The binder covers a surface made of three kinds of ground: a helix face that mixes positive charge with an oily patch, a short pair of strands carrying an exposed tryptophan, and the loops beside them. The target is a helix-turn-helix domain-containing protein, possibly one domain of a longer chain; this fold is best known for binding DNA. The binder is an antibody Fv, with a heavy chain (HC) and a light chain (LC). Every structure here is a computed model, and whether a substitution helps, hurts or leaves binding alone is likewise a calculation, not a measurement.

Target sequence: MIVKEPVLKNRIRKIPKSFSWIDHRLVRQRYIESCSHEQSALYLFLVCVADARGLSYYADKSIMKQLNMDMNTLRQARSGLIKNNLIAWQEPIYQVLSLEPRVIPRGSGQMMSLAEVLAGAAGGGR

Starting antibody, the first incumbent: VH: DVQLQESGPSLVKPSQTLSLTCSVTGDSISSGFWSWIRKFPGNRLEYMGFVSYSGKPRYNPSLKSRISITRDTSKNQYYLDLNSVTTEDTATYYCANFILFYWGQGTLVTVSA VL: DIVLTQSPATLSVTPGNSVSLSCRASQSIEIILHWYQQKSHESPRLLIKYASQLESGIPSRFSGSGSGTDFTLSINSVETEDFGMYFCQQASNGILTFGGGTKLEIK

Co-folded model of the target and the binder:
């Protein structure tokens, strides 16, 4: 195992009074592998600006300006996040969604529901 | 388990104001967006507008001079007022959440002399 | 305003056969199109969201496809409970609009 040491010991961050959070399952359950770079940038922005229920509202022009995206890029990124079930959108409202149970591909190429994965991990019996 | 229920008169005379109440249970109207939709005879649906969590409404432009959507967060209710009605306003009126996933059962309002 | 044109206006089908319903938008609405079913004396029921995502509790014989301006709702092996009105609805520009509906009726 690699022992992790801070690269800059005097720059260890602390959780501020106002912060946003990202579900670790984005990486652990491979949601991020389905996202383009633009989709990831949009998702991070929406997480940062959302209220406690994941809700925010922004006009297209505002997002384009803040993320340095053209309209076609924003449309594609938004549609991709919706298809990946990471956000919902109904102009001008964005919602960052809770992560749904995901079917985790097995090594043999067969699909396996999250419930099946959890049952295997908890019971050790597959 | 969000439930919406319309209430109000089933008959309104021309030139009067149509007033309806939507009672919401299972969610707070102080968050989210809350809509009115109507269905005319002949099965045409028209989105009328919504009221937001801040109390700010947005209306269908075809109605904006006659419509008011308001709320009372203490009663968990929101309201439709449609002024100067005519027989063309006869419809079944529905309340629904903003994304239209939860609908009330609808209430028929007839406008006639 | 974005106009949604549904066709056909009426579709007669024998139970067990498959059908497709069309919805066409006057301008691109990306994938922000939803499909509803309304049976007589009932409130509309959401079937498909975002063009192709089946709502929880809806039978898998329902499916949706399309993006941009052309959208299709498909019902594989129609059952007697499927008869009624079908509406598409868009929400891409802050003013929600519905299509005129397709009536699905027994042949």
């Amino acid at each position: 195992m690699i022992v992790k040491e801070p690269v800059l010991k005097n720059r260890i961050r602390k959780i501020p009074k106002s912060f946003s959070w990202i579900d670790h399952r984005l990486v652990r359950q491979r949601y991020i592998e389905s996202c383009s770079h633009e989709q990831s940038a949009l998702y991070l922005f929406l997480v940062c600006v959302a209220d406690a229920r994941g809700l925010s509202y922004y006009a297209d022009k505002s997002i384009m300006k803040q993320l340095n995206m053209d309209m076609n890029t924003l449309r594609q990124a938004r549609s991709g996040l919706i298809k990946n079930n990471l956000i919902a959108w109904q102009e001008p409202i964005y919602q960052v969604l809770s992560l749904e149970p995901r079917v985790i591909p097995r090594g043999s190429g067969q699909m396996m529901s999250l419930a099946e994965v959890l049952a295997g991990a908890a019971g050790g019996g597959r | 388990d969000v439930q919406l229920q319309e209430s109000g008169p089933s008959l309104v005379k021309p030139s009067q104001t149509l007033s309806l109440t939507c009672s919401v249970t299972g969610d707070s109207i102080s968050s989210g967006f809350w809509s009115w939709i109507r269905k005319f005879p002949g099965n045409r649906l028209e989105y009328m507008g919504f009221v937001s969590y801040s109390g700010k409404p947005r209306y269908n432009p075809s109605l904006k001079s006659r419509i008011s959507i308001t709320r009372d967060t203490s009663k968990n209710q929101y309201y439709l007022d449609l002024n100067s009605v005519t027989t063309e306003d006869t419809a079944t009126y529905y309340c629904a959440n903003f994304i239209l996933f939860y609908w009330g059962q609808g209430t028929l309002v007839t406008v006639s002399a | 305003d974005i106009v949604l044109t549904q066709s056909p206006a009426t579709l007669s089908v024998t139970p067990g056969n498959s059908v497709s319903l069309s919805c066409r938008a006057s301008q691109s609405i990306e994938i922000i199109l939803h499909w509803y079913q309304q049976k007589s004396h009932e409130s509309p029921r959401l079937l498909i969201k975002y063009a192709s995502q089946l709502e929880s509790g809806i039978p898998s014989r329902f499916s949706g496809s399309g993006s941009g301006t052309d959208f299709t709702l498909s019902i594989n092996s129609v059952e007697t409970e499927d008869f009624g009105m079908y509406f598409c609805q868009q929400a891409s520009n802050g003013i929600l609009t519905f299509g005129g509906g397709t009536k699905l009726e027994i042949k």

Antibody residues are numbered sequentially along each chain. On the target, the helix supplies R75, R78, S79, I82 and K83, the strands A88, W89, Q90 and I93, and the loops R53, Y57, N85, E91 and P92. In the starting model, LC E30 forms salt bridges with target R75 and R78, while LC I31 and Y50 cover the oily part of the helix. HC F33 and F98 sit against target I93, and HC R58 pairs with target E91. Each trial below makes one substitution in the incumbent of the moment.

Trial 1 is LC Y50->T, in CDR-L2. Y50 packs against target I82 and A88, and its side chain hydrogen-bonds to the backbone of W89. The substitution is predicted to impair binding severely, so the incumbent stays. The model finds no reliable placement for T50, so its contacts can't be read. A likely reason is size: threonine is too small to replace the tyrosine ring over I82 and A88.

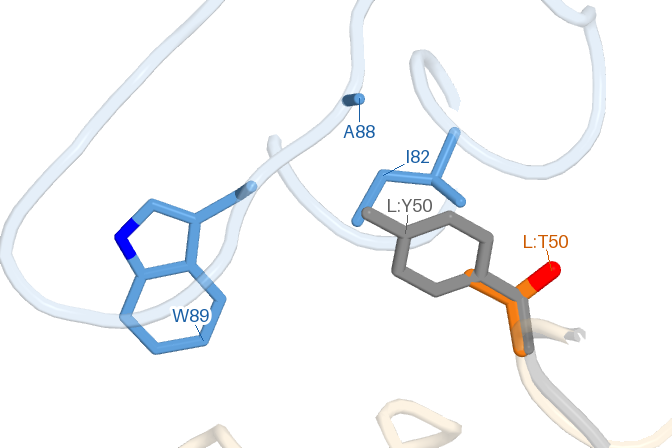
LC Y50->T in close-up, old side chain gray and new one orange, with target I82, A88 and W89 in blue. These views use one predicted model apiece and draw its polar contacts as dashes; the description keeps to bonds found in a majority of the models.

Trial 2 is HC F98->L, in CDR-H3. F98 packs on target Q90 and I93, and its backbone hydrogen-bonds to Q90. The variant is inferior by the score, and the incumbent is kept. Its modelled position is too uncertain to list contacts. Leucine is still oily but lacks the flat aromatic ring, which may be what this spot misses.

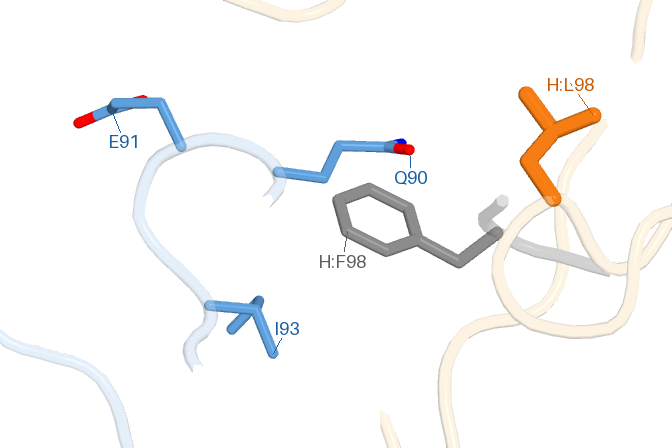
HC F98->L, laid onto the earlier design's pose, with target Q90, E91 and I93.

Trial 3 is LC S92->W, in CDR-L3. S92 is at the edge of the interface, only grazing target W89 and E91. The new version is superior by the score and becomes the incumbent, carrying LC W92 forward. W92 now packs on target W89. The probable gain is one large aromatic side chain covering another where a small polar one did little.

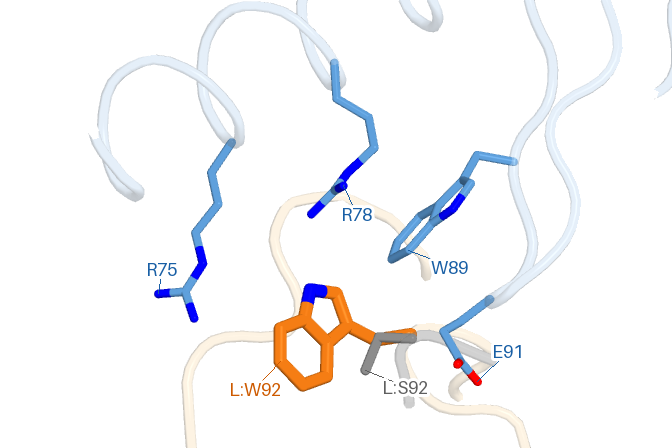
LC S92->W, with target R75, R78, W89 and E91.

Trial 4 returns to HC F98->L, this time with LC W92 in place. F98 has the same contacts as before: packing on target Q90 and I93, plus the backbone hydrogen bond to Q90. Binding is predicted to weaken, now by a large margin, and the incumbent stands. Again no dependable placement emerges for L98. The result fits the earlier inference that an oily side chain without a ring is not enough here.

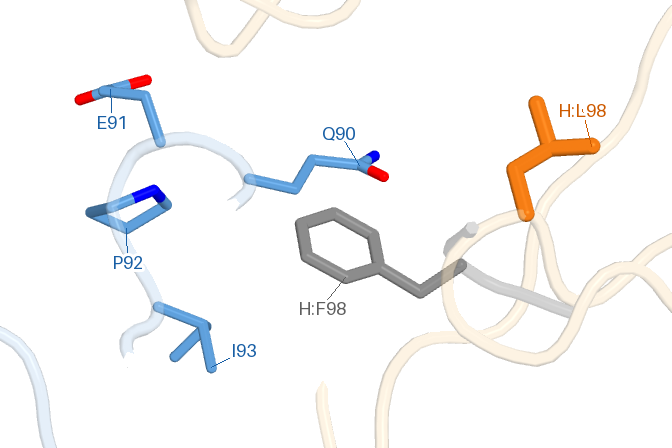
HC F98->L in the W92 background, laid onto the earlier design's pose, with target Q90, E91, P92 and I93.

Trial 5 is HC Y53->D, in CDR-H2. Y53 packs on target Y57 in the starting model, but in the current incumbent it holds no lasting contact. The substitution is predicted to improve binding, and HC D53 joins LC W92 in the new incumbent. D53 hydrogen-bonds to target Y57, and the backbone of HC S31 gains a hydrogen bond to target R53. A small acidic group plausibly suits a spot that offers a tyrosine hydroxyl and a nearby arginine.

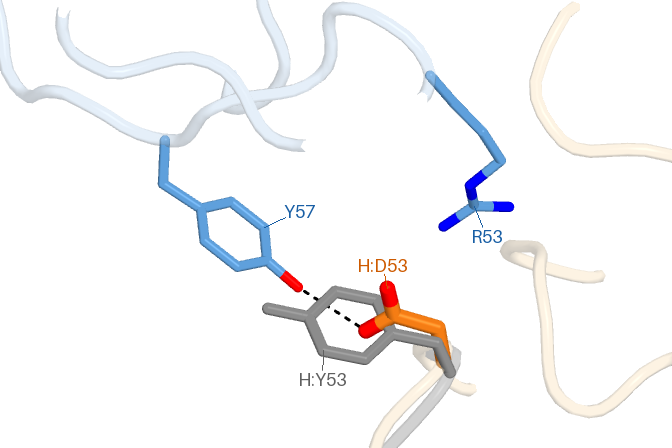
HC Y53->D, with target R53 and Y57.

Trial 6 is LC Y50->H. The tyrosine still packs on target I82 and A88 and bonds to the backbone of W89. By the score the histidine version is far inferior, and the incumbent remains. Yet H50 keeps all of those contacts; elsewhere, HC F98 gains packing on target P92 and LC I31 loses its packing on S79. The contacts do not account for so large a drop. Histidine's smaller, more polar ring may simply suit this oily patch less well.

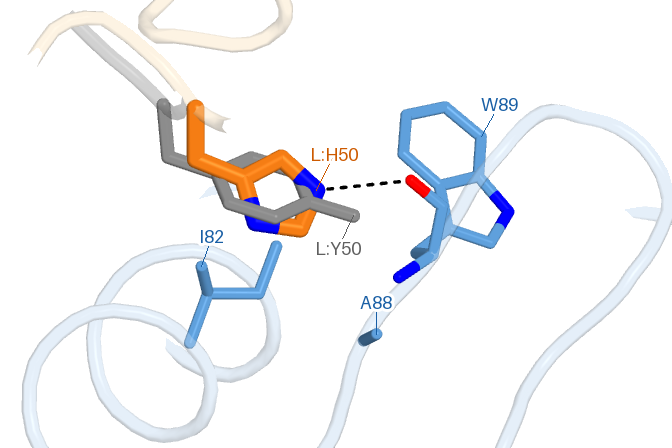
LC Y50->H, with target I82, A88 and W89.

Trial 7 is HC F98->Y, which keeps the ring and adds a hydroxyl. F98 packs on target Q90 and I93 and holds Q90 through its backbone. This change is predicted to weaken binding, so F98 stays. Y98 retains those contacts and even adds a side-chain hydrogen bond to the backbone of E91. Meanwhile LC E30 loses its salt bridge with target R78, and LC W92 trades W89 for R75. The extra polar group may disturb a mostly oily contact by more than its new bond repays.

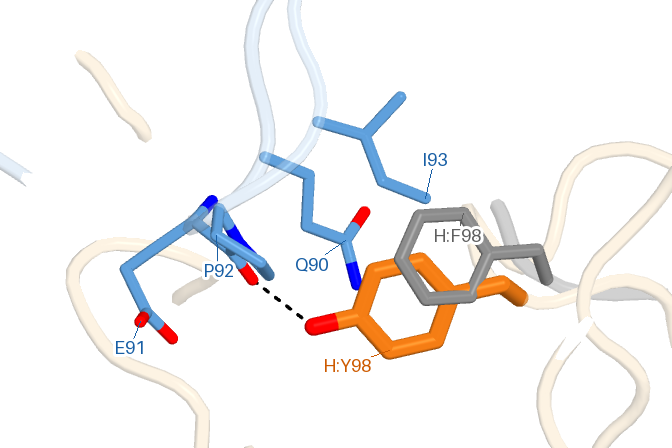
HC F98->Y, with target Q90, E91, P92 and I93.

Trial 8 is LC W92->E, exchanging the aromatic packing on target W89 for a negative charge. The score puts the two level, and the incumbent keeps W92. E92 forms salt bridges with target R75 and R78, but LC E30 gives up its own bridge to R78 and LC A91 its packing on Q90. The backbone of LC S28 gains a hydrogen bond to R75. Charge attraction here probably offsets the lost aromatic contact without adding to it.

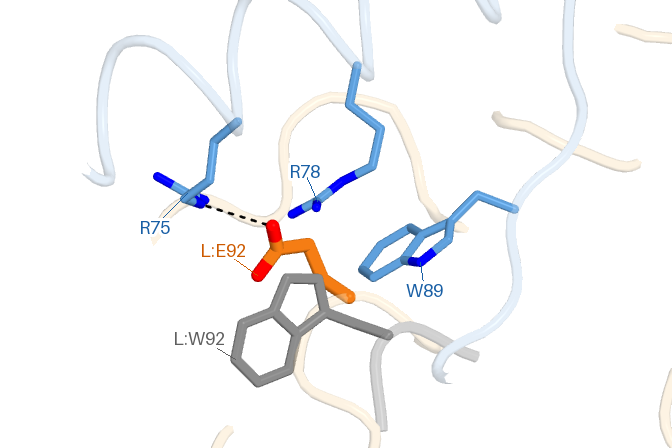
LC W92->E, with target R75, R78 and W89.

Trial 9 is HC I99->V, in CDR-H3, where I99 makes only light contact with target Q90. The outcome is a near tie, and I99 is retained. V99 packs on Q90. The two side chains are similar in shape and oiliness, which likely explains the small effect.

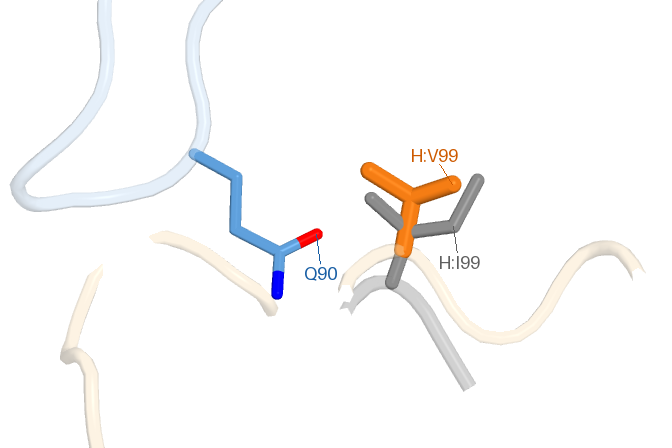
HC I99->V, with target Q90.

Trial 10 is LC N93->Y, in CDR-L3. N93 brushes target E91. Binding is predicted to be impaired, and the incumbent holds. Y93 has no lasting contact of its own, and the neighboring LC G94 loses its backbone hydrogen bond to E91. LC E30 also loses its bridge to R78 and LC I31 its packing on S79, while LC W92 gains packing on R75. The bulkier side chain may push the loop away from its best position.

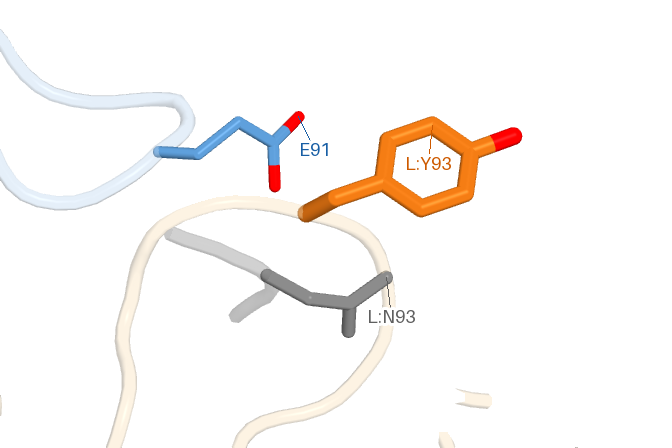
LC N93->Y, with target E91.

Trial 11 is HC F33->I, in CDR-H1. F33 packs on target P92 and I93. The variant scores about the same as the incumbent, which is not replaced. I33 keeps the contact with I93 but not P92, and HC D53 gains a salt bridge with target R53. Isoleucine is oily too, so it probably serves nearly as well against these side chains.

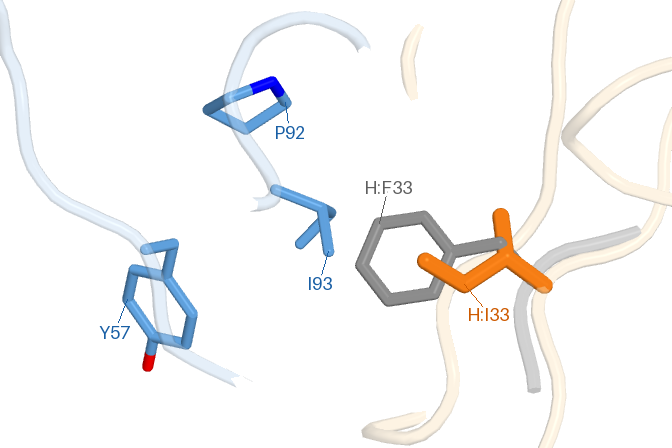
HC F33->I, with target Y57, P92 and I93.

Trial 12 is HC F98->A, cutting back the side chain that packs on target Q90 and I93. The result is far inferior by the score, and F98 remains. The model gives no trustworthy placement for A98. Alanine removes nearly all of the oily surface, a plausible cause of the size of the loss.

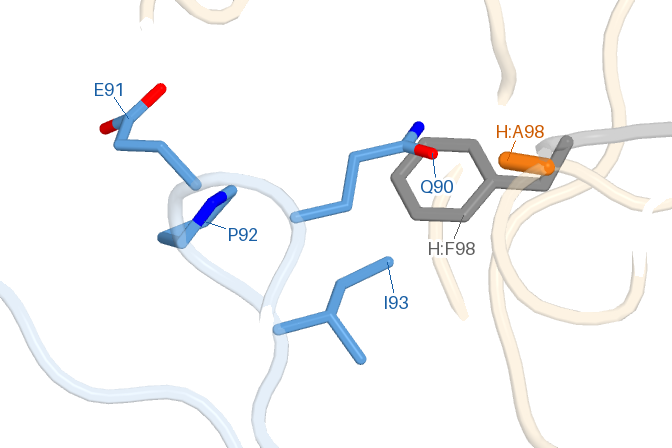
HC F98->A, with target Q90, E91, P92 and I93.

Trial 13 is LC K49->D, a framework position next to Y50 in sequence, with no lasting target contact. Binding is predicted to weaken greatly, and K49 is kept. D49 touches nothing steadily either, but the whole antibody shifts on the target. The contacts do not say why; reversing the charge may upset the antibody's own packing.

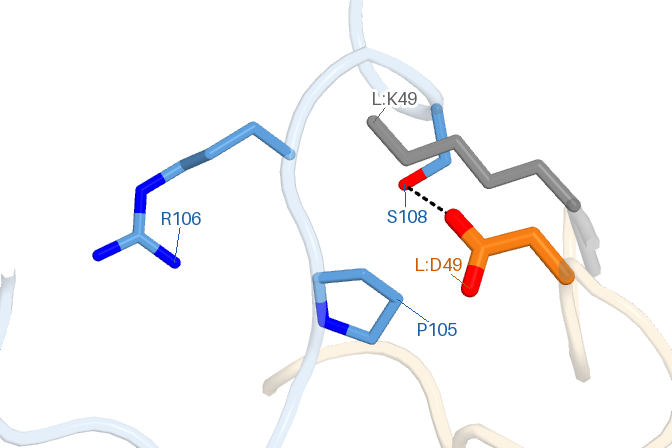
LC K49->D, the old binder laid onto the new pose, with target P105, R106 and S108.

Trial 14 is LC L96->K, at the end of CDR-L3, where L96 just reaches target Q90. The substitution is predicted to strengthen binding by a large margin. The new incumbent carries LC K96 along with LC W92 and HC D53. K96 itself touches Q90 no more than L96 did. Around it, HC I99 packs on Q90, LC H34 hydrogen-bonds to Q90, and LC G94 gains a backbone-to-backbone hydrogen bond with E91, while HC F98 loses its backbone bond to Q90. The benefit therefore looks indirect, and these contacts only partly explain its size.

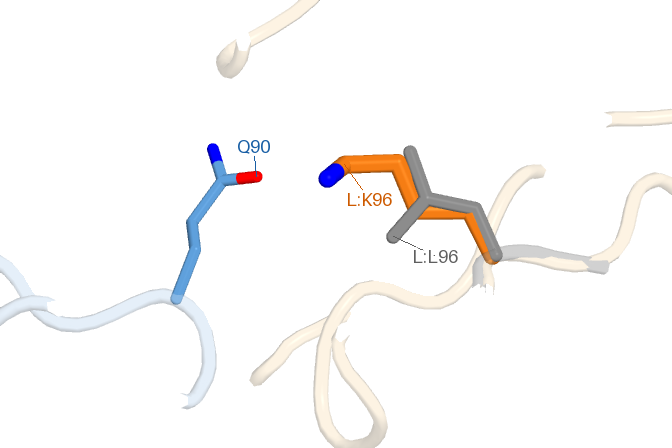
LC L96->K, with target Q90.

Trial 15 is HC F50->G, in CDR-H2. F50 has no steady contact with the target. Even so, the variant is far inferior by the score, and the incumbent stays. G50 is also out of contact, but HC S31 loses its backbone hydrogen bond to target R53, and HC F33 loses its packing on Y57 and P92. F50 probably acts as a prop for the neighboring loops, a job glycine has no side chain to do.

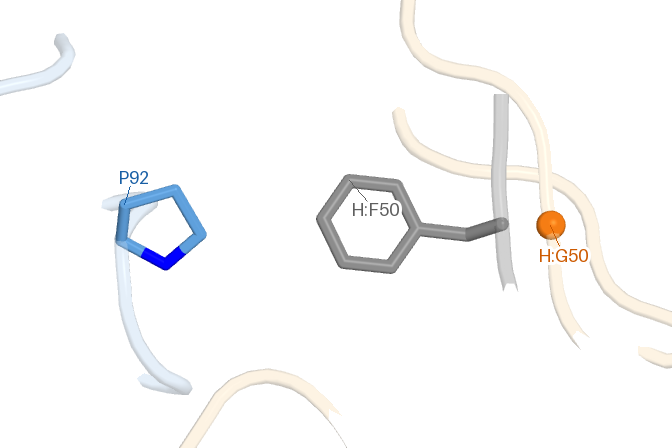
HC F50->G, with target P92.

Trial 16 is LC Y50->M. Y50 now packs on target I82, A88 and W89, and still bonds to the backbone of W89. The substitution is predicted to impair binding badly, so Y50 remains. M50 only skims A88, W89 and Q90, and LC E30 loses both salt bridges, to R75 and R78, while gaining packing on S79. Methionine is oily and fairly long, but it has neither tyrosine's ring nor its hydroxyl.

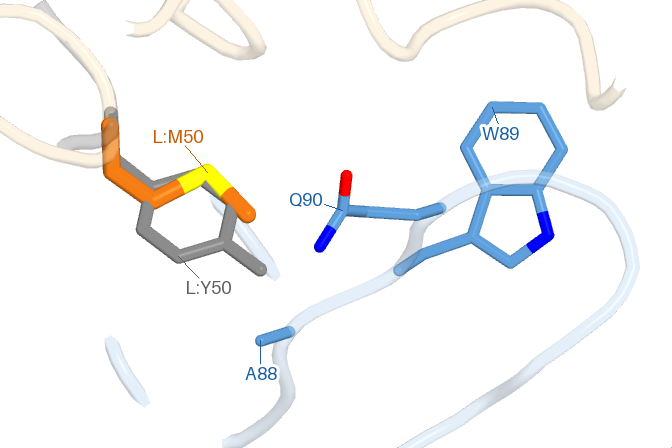
LC Y50->M, the old binder laid onto the new pose, with target A88, W89 and Q90.

Trial 17 is LC W92->Y, replacing one aromatic side chain that packs on target W89 with another. The two designs are judged equivalent, and W92 is kept. Y92 still packs on W89, though LC E30 loses its salt bridge with R75. The preserved aromatic contact is the likeliest reason so little changes.

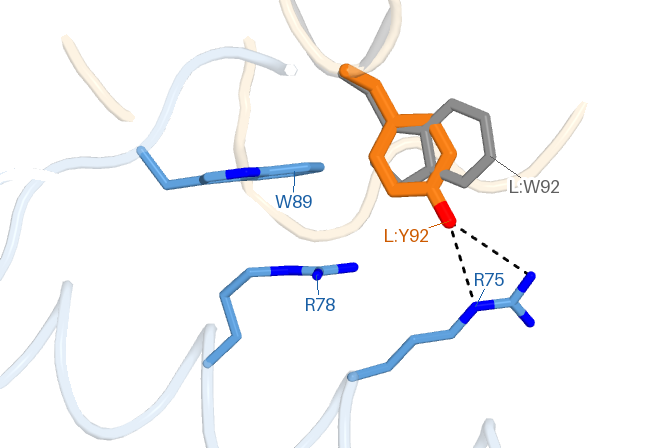
LC W92->Y, with target R75, R78 and W89.

The best design overall is therefore the incumbent from trial 14, with HC Y53->D, LC S92->W and LC L96->K. It is predicted to be far superior to the starting antibody, and its modelled interface is confident.

Final antibody: VH: DVQLQESGPSLVKPSQTLSLTCSVTGDSISSGFWSWIRKFPGNRLEYMGFVSDSGKPRYNPSLKSRISITRDTSKNQYYLDLNSVTTEDTATYYCANFILFYWGQGTLVTVSA VL: DIVLTQSPATLSVTPGNSVSLSCRASQSIEIILHWYQQKSHESPRLLIKYASQLESGIPSRFSGSGSGTDFTLSINSVETEDFGMYFCQQAWNGIKTFGGGTKLEIK

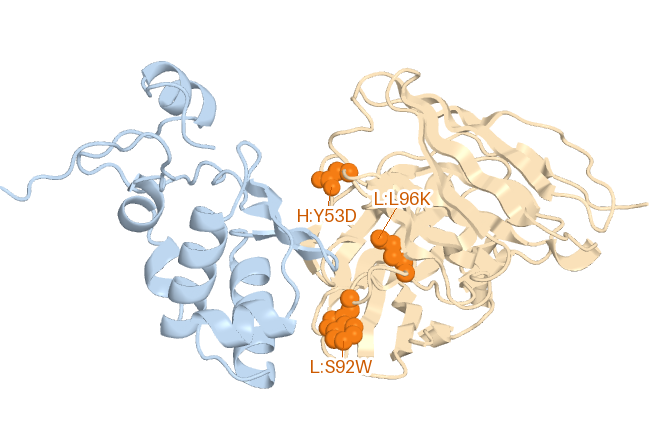
The whole final complex, target pale blue and binder pale orange, with the side chains that differ from the start as orange spheres.

For this target, the predictions favor an aromatic anchor on each chain. LC 50 wants tyrosine, over I82, A88 and W89: threonine, histidine and methionine all fall far behind, although histidine keeps the listed contacts. HC 98 wants phenylalanine against Q90 and I93; leucine, alanine and even tyrosine do worse. HC 33 needs something oily, and isoleucine does about as well as phenylalanine. HC 99 accepts isoleucine or valine beside Q90.

LC 92 is more forgiving. Tryptophan beats serine there, but tyrosine and glutamate come out level with tryptophan, so either an aromatic group for W89 or a negative charge for R75 and R78 seems to serve. At HC 53, a small acid facing Y57 and R53 is favored over tyrosine. Lysine at LC 96 gives a large predicted gain, for reasons that remain partly unclear.

In the final model, LC E30 bridges R75 and R78, and HC R58 pairs with E91. Neither was varied, but the opposite charges make both sensible to keep. The predictions also warn against bulk at LC 93, loss of the ring at HC 50 and a negative charge at LC 49. The last two positions hardly meet the target, a reminder that residues behind the interface can matter as much as those in it.